Editing a nanobody against a HigB family toxin

The target is a type II toxin-antitoxin system HigB family toxin from Dyadobacter.

Target sequence, possibly one domain of the protein: MFCSNNREFAHPLDRWYDQALKANWASFSDVKQTCNSVDSIGNALFVFNIGGNKCRLIARILFKKRTLYIRFIGTHKEYDKVNLSKL

Starting nanobody, numbered sequentially rather than by an antibody scheme: QVQLQESGGGLVQAGGSLRLSCAASGSISNAYALTWYRQAPGKQREWVATMAPGGRLMYASSVEGRFTLSRDNAKNTVYLQMNSLKPEDTAVYYCNLKFRGVDYWGQGTQVTVSS

This is the structural model for those sequences.
């Protein structure tokens, strides 16, 4: 249900979504405990490796506002072409 | 048993605003998540936004900065404030409540954004 456009990775993306839904992330450290492969890329953006590094999800996470925005979901190759300054 | 009723849909010009309501009936005190989905004709159902049990808000990129979730606990109602509407937002909007492994769905409310 969550991932309508990335059906190849639907199962691991839905698992990520369930983790994010249940988590009480207050800091990057909390996110890393849940999702070991996450990286901070500045401007409150975080990159998650999903499906054995084949899928990338970028979220903006505003910890104090307790709000998360999904900014990008795509393949590793699509991620390499993303202009991160425009997210 | 939980019944959900969406309301607030309608016809609006691009750039306009609507507020959708999802009112729950029956006794629900410990909902895990309340989610808005939308479905345009001929398209798959798309996730829009979720209010998680801990109160964290999650939004799809397509609605970031334009849509806002809020809750009125006294009325057992969750709202989706939709601003700066675009023709691409035209769809039937459904609310979903996930509670103890069971999904509850409303019947949907039509939102039509004309250019």
């Amino acid at each position: 249900m969550f991932c309508s456009n990335n059906r190849e990775f639907a199962h691991p993306l839905d698992r990520w979504y369930d983790q994010a839904l249940k988590a009480n992330w207050a800091s990057f450290s909390d996110v890393k405990q849940t999702c070991n492969s996450v990286d901070s890329i500045g401007n409150a953006l975080f990159v998650f490796n999903i499906g054995g590094n084949k899928c990338r999800l970028i979220a903006r996470i505003l910890f104090k506002k307790r709000t998360l925005y999904i900014r990008f979901i795509g393949t590793h190759k699509e991620y390499d072409k993303v202009n991160l300054s425009k997210l | 048993q939980v019944q959900l009723q969406e309301s607030g849909g309608g016809l609006v010009q691009a750039g306009g605003s609507l507020r959708l309501s999802c009112a729950a009936s029956g006794s629900i005190s410990n909902a895990y998540a309340l989610t808005w989905y939308r479905q345009a004709p001929g398209k798959q159902r798309e996730w829009v936004a979720t209010m998680a049990p801990g109160g964290r808000l999650m939004y799809a990129s397509s609605v970031e900065g334009r849509f806002t979730l809020s809750r009125d606990n006294a009325k057992n109602t969750v709202y989706l404030q939709m601003n700066s509407l675009k023709p691409e937002d035209t769809a039937v909007y459904y609310c979903n409540l996930k509670f103890r492994g069971v999904d509850y769905w409303g019947q949907g409310t039509q939102v039509t954004v004309s250019s």

All structures and binding outcomes here are computed predictions, and none has been measured in an assay.

Round 1. Compared with the starting nanobody, does the P53V version bind the target better?

Prediction: Yes, binding improves. The binder's Pro53, in CDR2, only grazes target Leu21, and valine does the same. Elsewhere, binder Thr35 gains a hydrogen bond to target Tyr17. Removing proline's rigid ring may let the loop and its neighbors settle more comfortably against the target helix that carries Tyr17 and Leu21. The P53V variant becomes the working design.

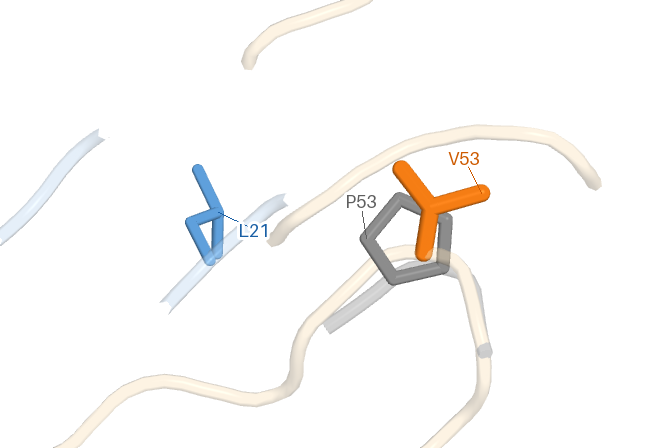
P53V beside target Leu21, with the old side chain in gray, the new one in orange and the target's residues in blue. Throughout, dashed lines are the polar contacts of just the one model drawn; the description keeps to bonds found in a majority of the models.

Round 2. Is there any binding benefit from T50I+A52F?

Prediction: None, the pair is a severe liability. In the working design's CDR2, Thr50 hydrogen bonds to target Tyr17 and Ala52 rests against target Leu21. The variant cannot be placed reliably on the target. Isoleucine has no hydroxyl to offer, and phenylalanine needs far more room than alanine, so a lost bond, crowding or both could be responsible.

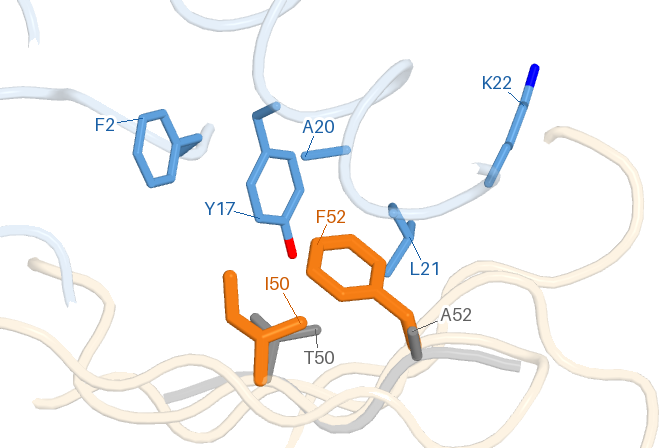
T50I+A52F laid onto the working design's pose, near target Tyr17, Ala20 and Leu21.

Round 3. How does A33Q+Y59S look for binding?

Prediction: Very poor, as binding deteriorates sharply. Binder Ala33, in CDR1, touches target Leu21. Binder Tyr59, in CDR2, lays its ring against target Thr67 and Tyr69 while its backbone pairs with target Leu68 and Ile70. No dependable binding arrangement emerges after the edits. Serine gives up the ring and glutamine puts a longer polar group beside a leucine, and either might do the damage.

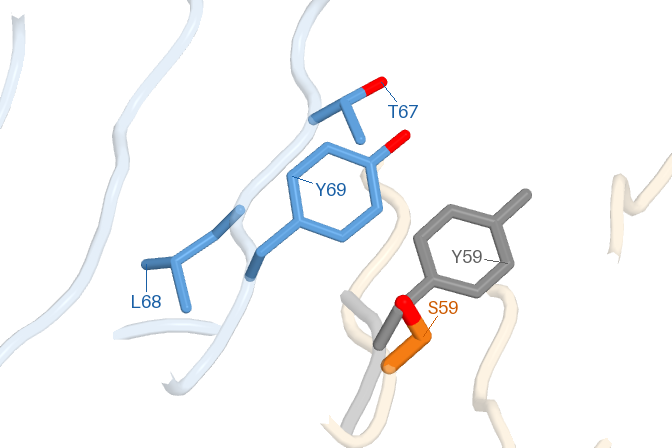
Y59S with target Thr67, Leu68 and Tyr69.

Round 4. Imagine the working design changed only by G54T+Y59N. How would its affinity compare?

Prediction: Much lower affinity. Before the edits, the backbone of binder Gly54, in CDR2, hydrogen bonds to target Arg66. Afterward, the complex is too uncertain to read. Threonine may restrict the shape of the loop, while the small, polar asparagine probably cannot cover target Thr67 and Tyr69 as the binder's Tyr59 does.

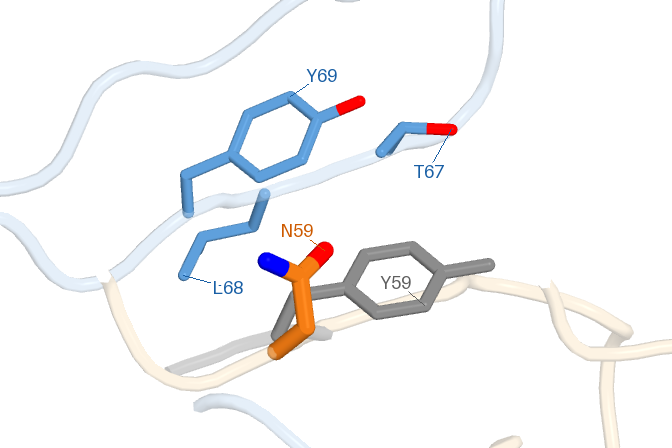
Y59N overlaid on the working design's pose, beside target Thr67, Leu68 and Tyr69.

Round 5. Does A33L+M58F improve binding over the working design?

Prediction: No, binding declines steeply. Binder Leu33 touches target Leu21, as alanine did. In CDR2, replacing Met58 with phenylalanine keeps contact with target Ala20 and Leu68 but trades Trp16 and Tyr17 for Leu21. The binder also loses the Thr35 hydrogen bond to target Tyr17 and the Ala52 contact with target Leu21. Two enlarged side chains converging on one leucine may displace their neighbors, though this round cannot apportion the blame.

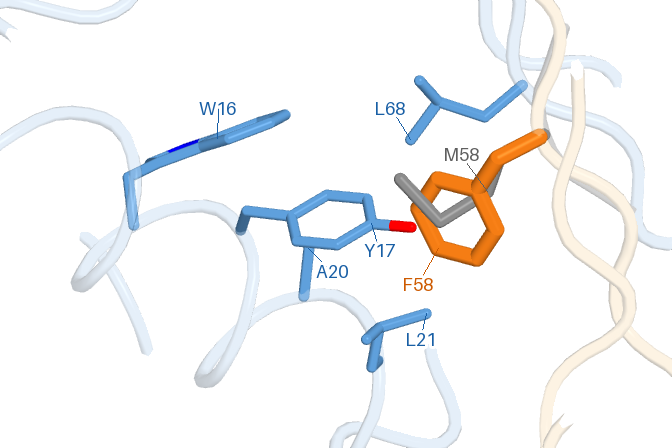
M58F among target Trp16, Tyr17, Ala20, Leu21 and Leu68.

Round 6. Does G55Q+L57P bring any binding benefit?

Prediction: None, and the cost is heavy. In the binder's CDR2, Gly55 only brushes target Arg66, but Leu57 makes backbone hydrogen bonds with target Arg66 and Leu68, as neighboring strands do in a sheet. The variant has no trustworthy placement. Proline lacks a backbone amide hydrogen and suits strand pairing badly, making it the likelier culprit, although the glutamine could contribute.

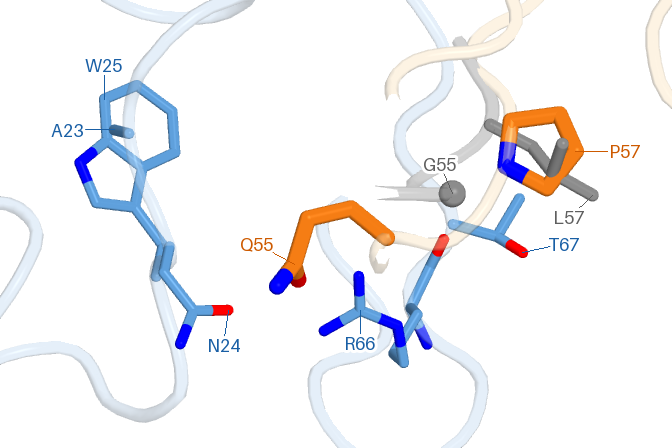
G55Q+L57P laid onto the working design's pose, near target Asn24, Trp25, Arg66 and Thr67.

Round 7. What is the binding outlook for T35L+L57I?

Prediction: Poor, with a large loss of binding. Again, no reliable complex is found. Leucine at binder position 35, in CDR1, cannot reproduce threonine's hydrogen bond to target Tyr17. Isoleucine at binder position 57 could in principle keep the backbone pairing with target Arg66 and Leu68, so suspicion leans toward T35L, without a separate test to confirm it.

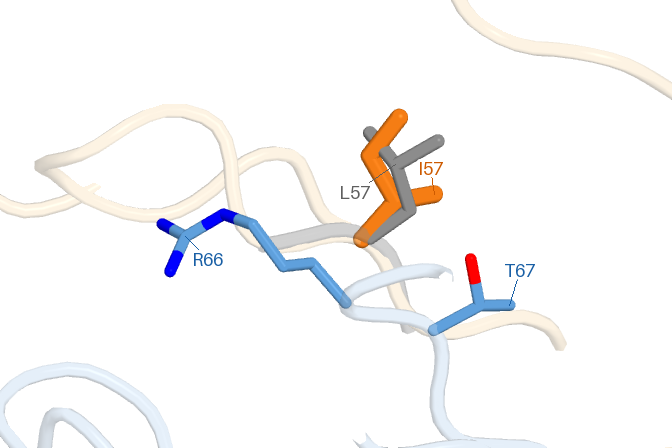
L57I overlaid on the working design's pose, with target Arg66 and Thr67.

Round 8. Suppose the only change is R56F. How does affinity compare with the working design?

Prediction: Higher affinity. Binder Arg56, in CDR2, hydrogen bonds to the backbone of target Ala20 and Ala23 and leans on target Arg66. Phenylalanine gives up those bonds and nestles against target Ile61, Arg66, Thr67 and Leu68. Burying a ring on this partly hydrophobic strand surface seems to be worth more than the polar contacts of a flexible arginine. R56F joins the working design.

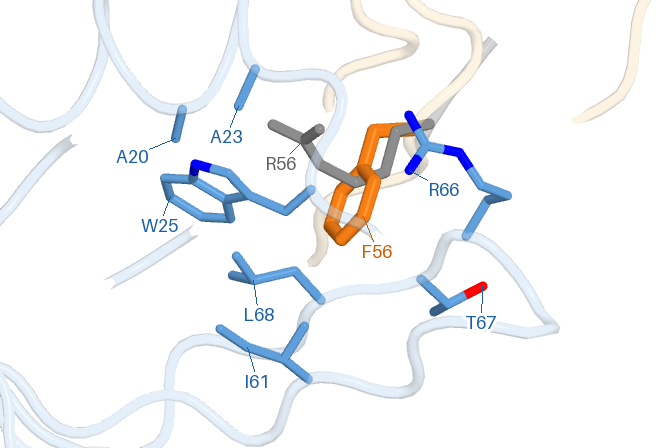
R56F with target Ala20, Ala23, Ile61, Arg66, Thr67 and Leu68.

Round 9. Against the updated working design, does A33V+T35W improve binding?

Prediction: No, binding falls a long way. Binder Val33 keeps alanine's contact with target Leu21, while binder Trp35 presses against target Tyr17 in place of threonine's hydrogen bond. The binder's Met58 also shifts, leaving target Trp16 and meeting Leu21. Extra bulk in CDR1 plausibly disturbs the fit against the helix, and the lost bond may add to the cost.

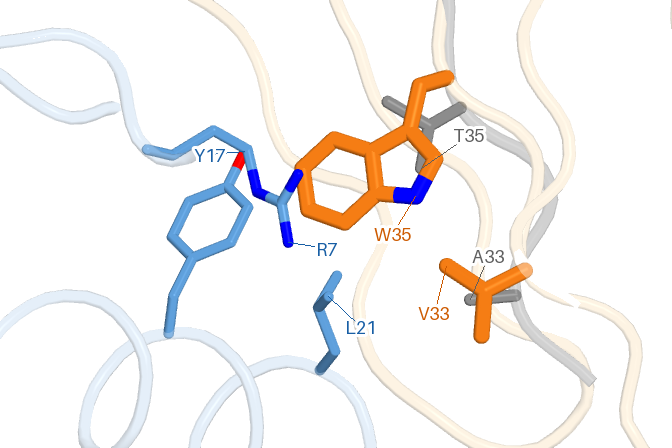
A33V+T35W with target Arg7, Tyr17 and Leu21.

Round 10. Any binding benefit from G54N+M58F?

Prediction: Yes, there is a benefit. Binder Asn54 retains the backbone hydrogen bond to target Arg66 and adds a bond to the backbone of target Ala23. Binder Phe58 sits against target Ala20, Leu21 and Leu68, giving up methionine's contacts with Trp16 and Tyr17, and binder Ala33 loses touch with target Leu21.

The new bond, the ring's hydrophobic fit or both may explain the gain. M58F also appears in round 5, so that loss may reflect A33L or the pairing of the two, although the surrounding design has changed. G54N and M58F are both carried forward.

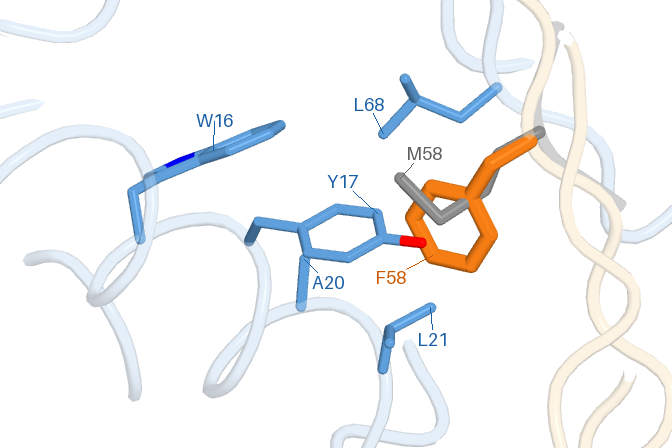
M58F shown with target Trp16, Tyr17, Ala20, Leu21 and Leu68.

Round 11. How does binding look with T35V+N54G?

Prediction: Poor, as binding weakens. By now binder Thr35 makes only glancing contact with target Tyr17, and so does valine. Returning binder position 54 to glycine preserves the backbone bond to target Arg66 but removes the bond to target Ala23. A new contact between binder Tyr32 and target Lys22 does not make up the difference. This suggests the Asn54 side chain is useful, though T35V may share the blame.

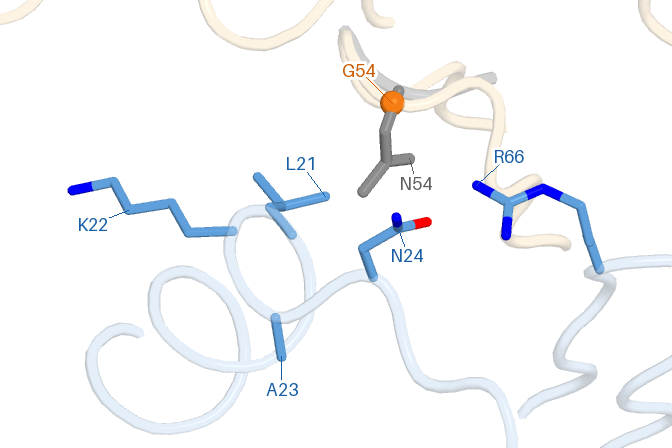
N54G near target Lys22, Ala23, Asn24 and Arg66.

Round 12. Picture the working design with just V53R+N54S. Where would its affinity stand?

Prediction: Higher than the working design's. Neither valine nor arginine at binder position 53 holds a lasting contact with the target. Binder Ser54 drops the bond to target Ala23, but tucks against target Asn24 and adds a hydrogen bond to target Arg66 alongside the backbone one. Binder Tyr32 also reaches target Lys22, and binder Phe56 reaches target Asn24. Serine's compact hydroxyl offers the more visible explanation, but arginine could help indirectly. Both edits are kept.

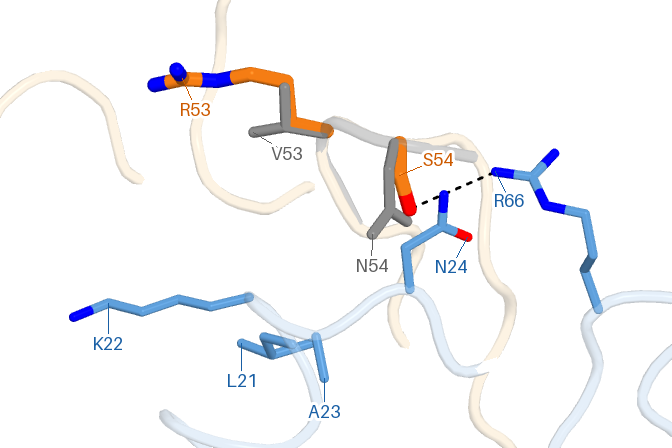
V53R+N54S near target Leu21, Lys22, Ala23, Asn24 and Arg66.

Round 13. Does the F56L version bind better than the working design?

Prediction: No, binding declines greatly. Binder Phe56 spans target Asn24, Trp25, Arg66, Thr67 and Leu68, whereas leucine reaches only Arg66. Its neighbors suffer too, as binder Ser54 loses target Asn24 and binder Leu57 loses target Thr67. This single edit suggests that being hydrophobic is not enough here, and that a broad, flat ring is what bridges the target's loop and strand.

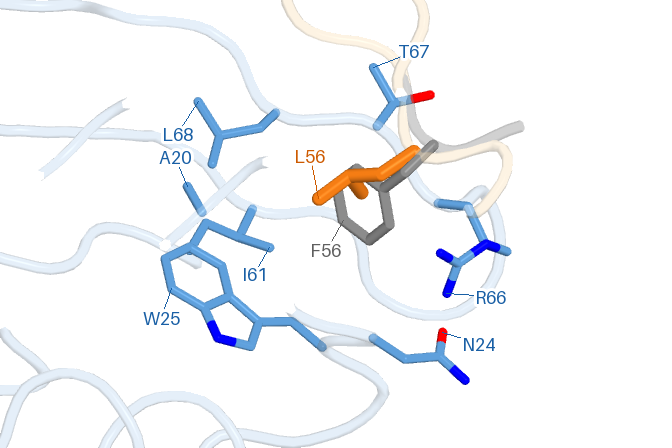
F56L among target Asn24, Trp25, Arg66, Thr67 and Leu68.

Round 14. Is anything gained in binding from G55N?

Prediction: No benefit and no harm. Like glycine, asparagine at binder position 55 merely skims target Arg66. The added side chain appears to find little to hold and little to collide with. The working design keeps Gly55.

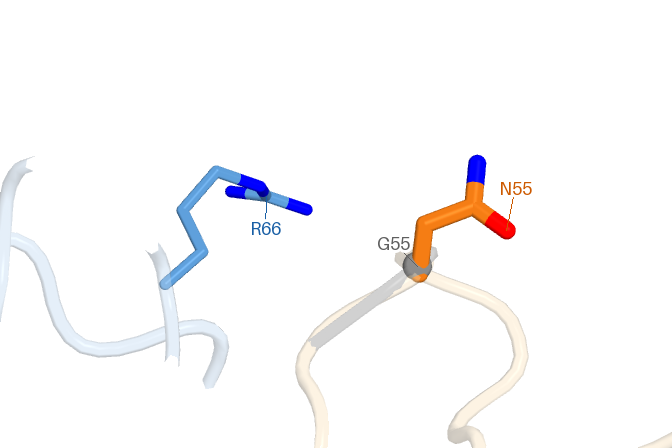
G55N beside target Arg66.

Round 15. How does T50S+Y59F shape up for binding?

Prediction: Unremarkable, with binding about the same. Binder Ser50 keeps the hydrogen bond to target Tyr17 but loses threonine's packing against it. Binder Phe59 preserves tyrosine's contacts with target Thr67 and Tyr69, along with the backbone pairing. Elsewhere, binder Ala33 regains target Leu21 and binder Leu57 loses target Thr67. The edits seem to conserve what matters, a hydroxyl at 50 and a ring at 59. Neither is adopted.

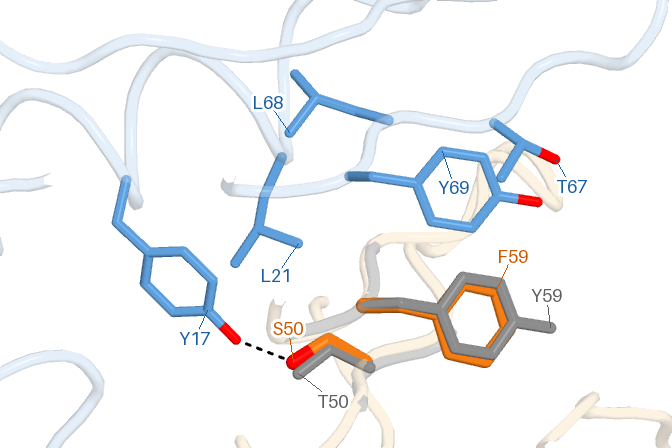
T50S+Y59F with target Tyr17, Leu21, Thr67, Leu68 and Tyr69.

Round 16. If a variant differs only by F58K+Y59F, how does its affinity compare?

Prediction: Far lower affinity. The variant finds no convincing position on the target. Since Y59F is tolerated alongside T50S, lysine is the stronger suspect. It would put a charge where binder Phe58 meets the nonpolar target residues Ala20, Leu21 and Leu68, and stripping water from a charge without giving it a partner is costly.

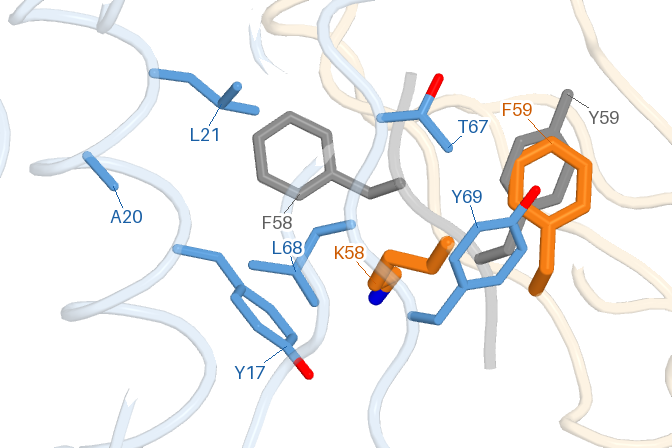
F58K+Y59F with target Ala20, Leu21, Thr67, Leu68 and Tyr69.

Round 17. Relative to the working design, is binding improved by F56L+L57V?

Prediction: No, binding declines. Binder Leu56 touches target Arg66 and Thr67 but misses Asn24, Trp25 and Leu68, which phenylalanine reaches. Binder Val57 maintains the backbone bonds to target Arg66 and Leu68 while losing its side-chain contact with Thr67. The drop is smaller than with F56L alone, so valine may partly offset the missing ring.

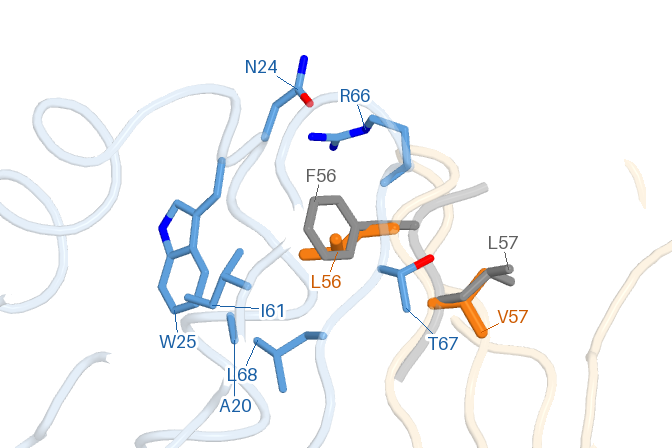
F56L+L57V among target Asn24, Trp25, Arg66, Thr67 and Leu68.

Round 18. Does S54Y offer a binding benefit?

Prediction: None, it is a liability. Binder Tyr54 spreads over target Lys22, Ala23 and Asn24 and keeps the backbone bond to target Arg66, but serine's additional bond to Arg66 is gone. Binder Tyr32 loses its bond to the backbone of target Asp18 and its contact with target Leu21, and binder Phe56 loses target Asn24.

There are gains too: binder Ala33 and Thr50 meet target Leu21, and binder Trp47 hydrogen bonds to target Tyr17. The bulky ring appears to rearrange the interface, exchanging useful contacts for less valuable ones.

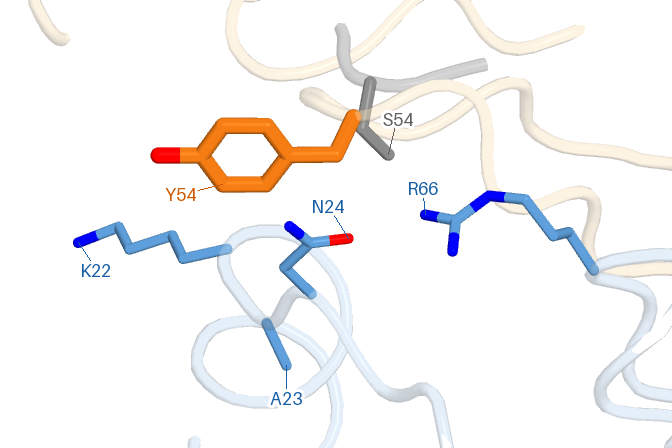
S54Y with target Lys22, Ala23, Asn24 and Arg66.

Round 19. How does Y59H look for binding?

Prediction: Poor, as binding deteriorates. Binder His59 still pairs with the backbone of target Leu68 and Ile70 and lies against target Tyr69, but no longer reaches Thr67. Its smaller, more polar ring probably covers this strand less well than tyrosine or phenylalanine does. Tyr59 stays.

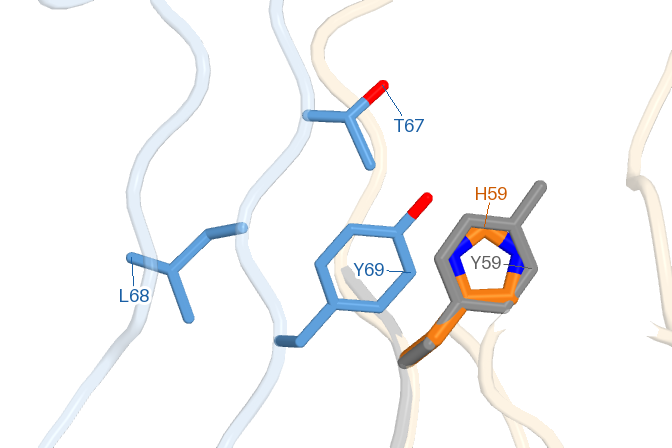
Y59H beside target Thr67, Leu68 and Tyr69.

The best design overall is the working design from round 12, which differs from the start by P53R+G54S+R56F+M58F. It is predicted to bind far better than the starting nanobody, and its interface is modelled with confidence.

Final sequence: QVQLQESGGGLVQAGGSLRLSCAASGSISNAYALTWYRQAPGKQREWVATMARSGFLFYASSVEGRFTLSRDNAKNTVYLQMNSLKPEDTAVYYCNLKFRGVDYWGQGTQVTVSS

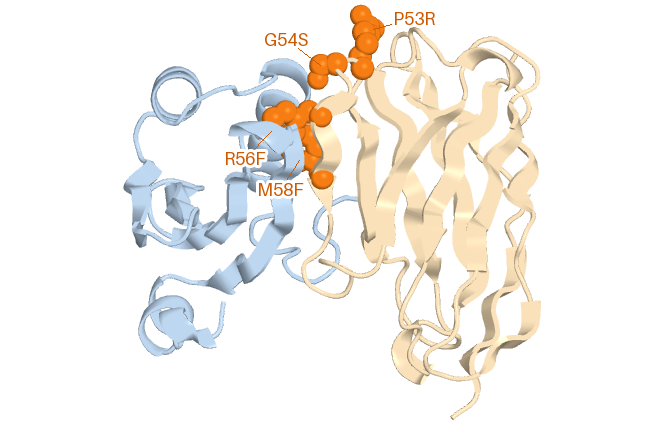
The whole final complex, with the target in pale blue, the binder in pale orange and the side chains that differ from the start as orange spheres.

So what does this target want from a binder? The predictions favor an intact backbone pairing with the target's strand, running from binder Leu57, Tyr59 and Ser61 to target Arg66, Leu68 and Ile70. Along that stretch they favor aromatic side chains. Binder Phe56 bridges target Asn24 and Trp25 to the strand, and has the clearest support from single edits. Binder Phe58 covers the nonpolar patch of target Ala20, Leu21 and Leu68, where methionine also serves. Tyrosine at binder position 59, or apparently phenylalanine, covers target Thr67 and Tyr69.

Near the target's helix and the loop after it, the predictions favor small side chains on the binder: alanine at 33 and 52, threonine at 35, a hydroxyl at 50 for target Tyr17, and a compact polar residue such as serine at 54. Most of that evidence comes from paired edits, so it is less certain. Binder positions 53 and 55 make little contact and seem more permissive.

Several unedited binder residues complete the modelled interface, with their importance untested. Tyr32 in CDR1 meets target Asp18, Leu21 and Lys22. In the framework, Trp47 lies against target Phe2, Tyr17 and Ile70, Tyr37 and Arg45 engage target Met1 and Ser4, and Glu64 forms salt bridges with target Arg60 and Arg71.

On the binder, the predictions argue directly against leucine at 56, tyrosine at 54 and histidine at 59. From paired edits, they also disfavor proline in the paired strand, lysine at 58, small polar residues at 59, and added bulk at 33, 35, 50 or 52.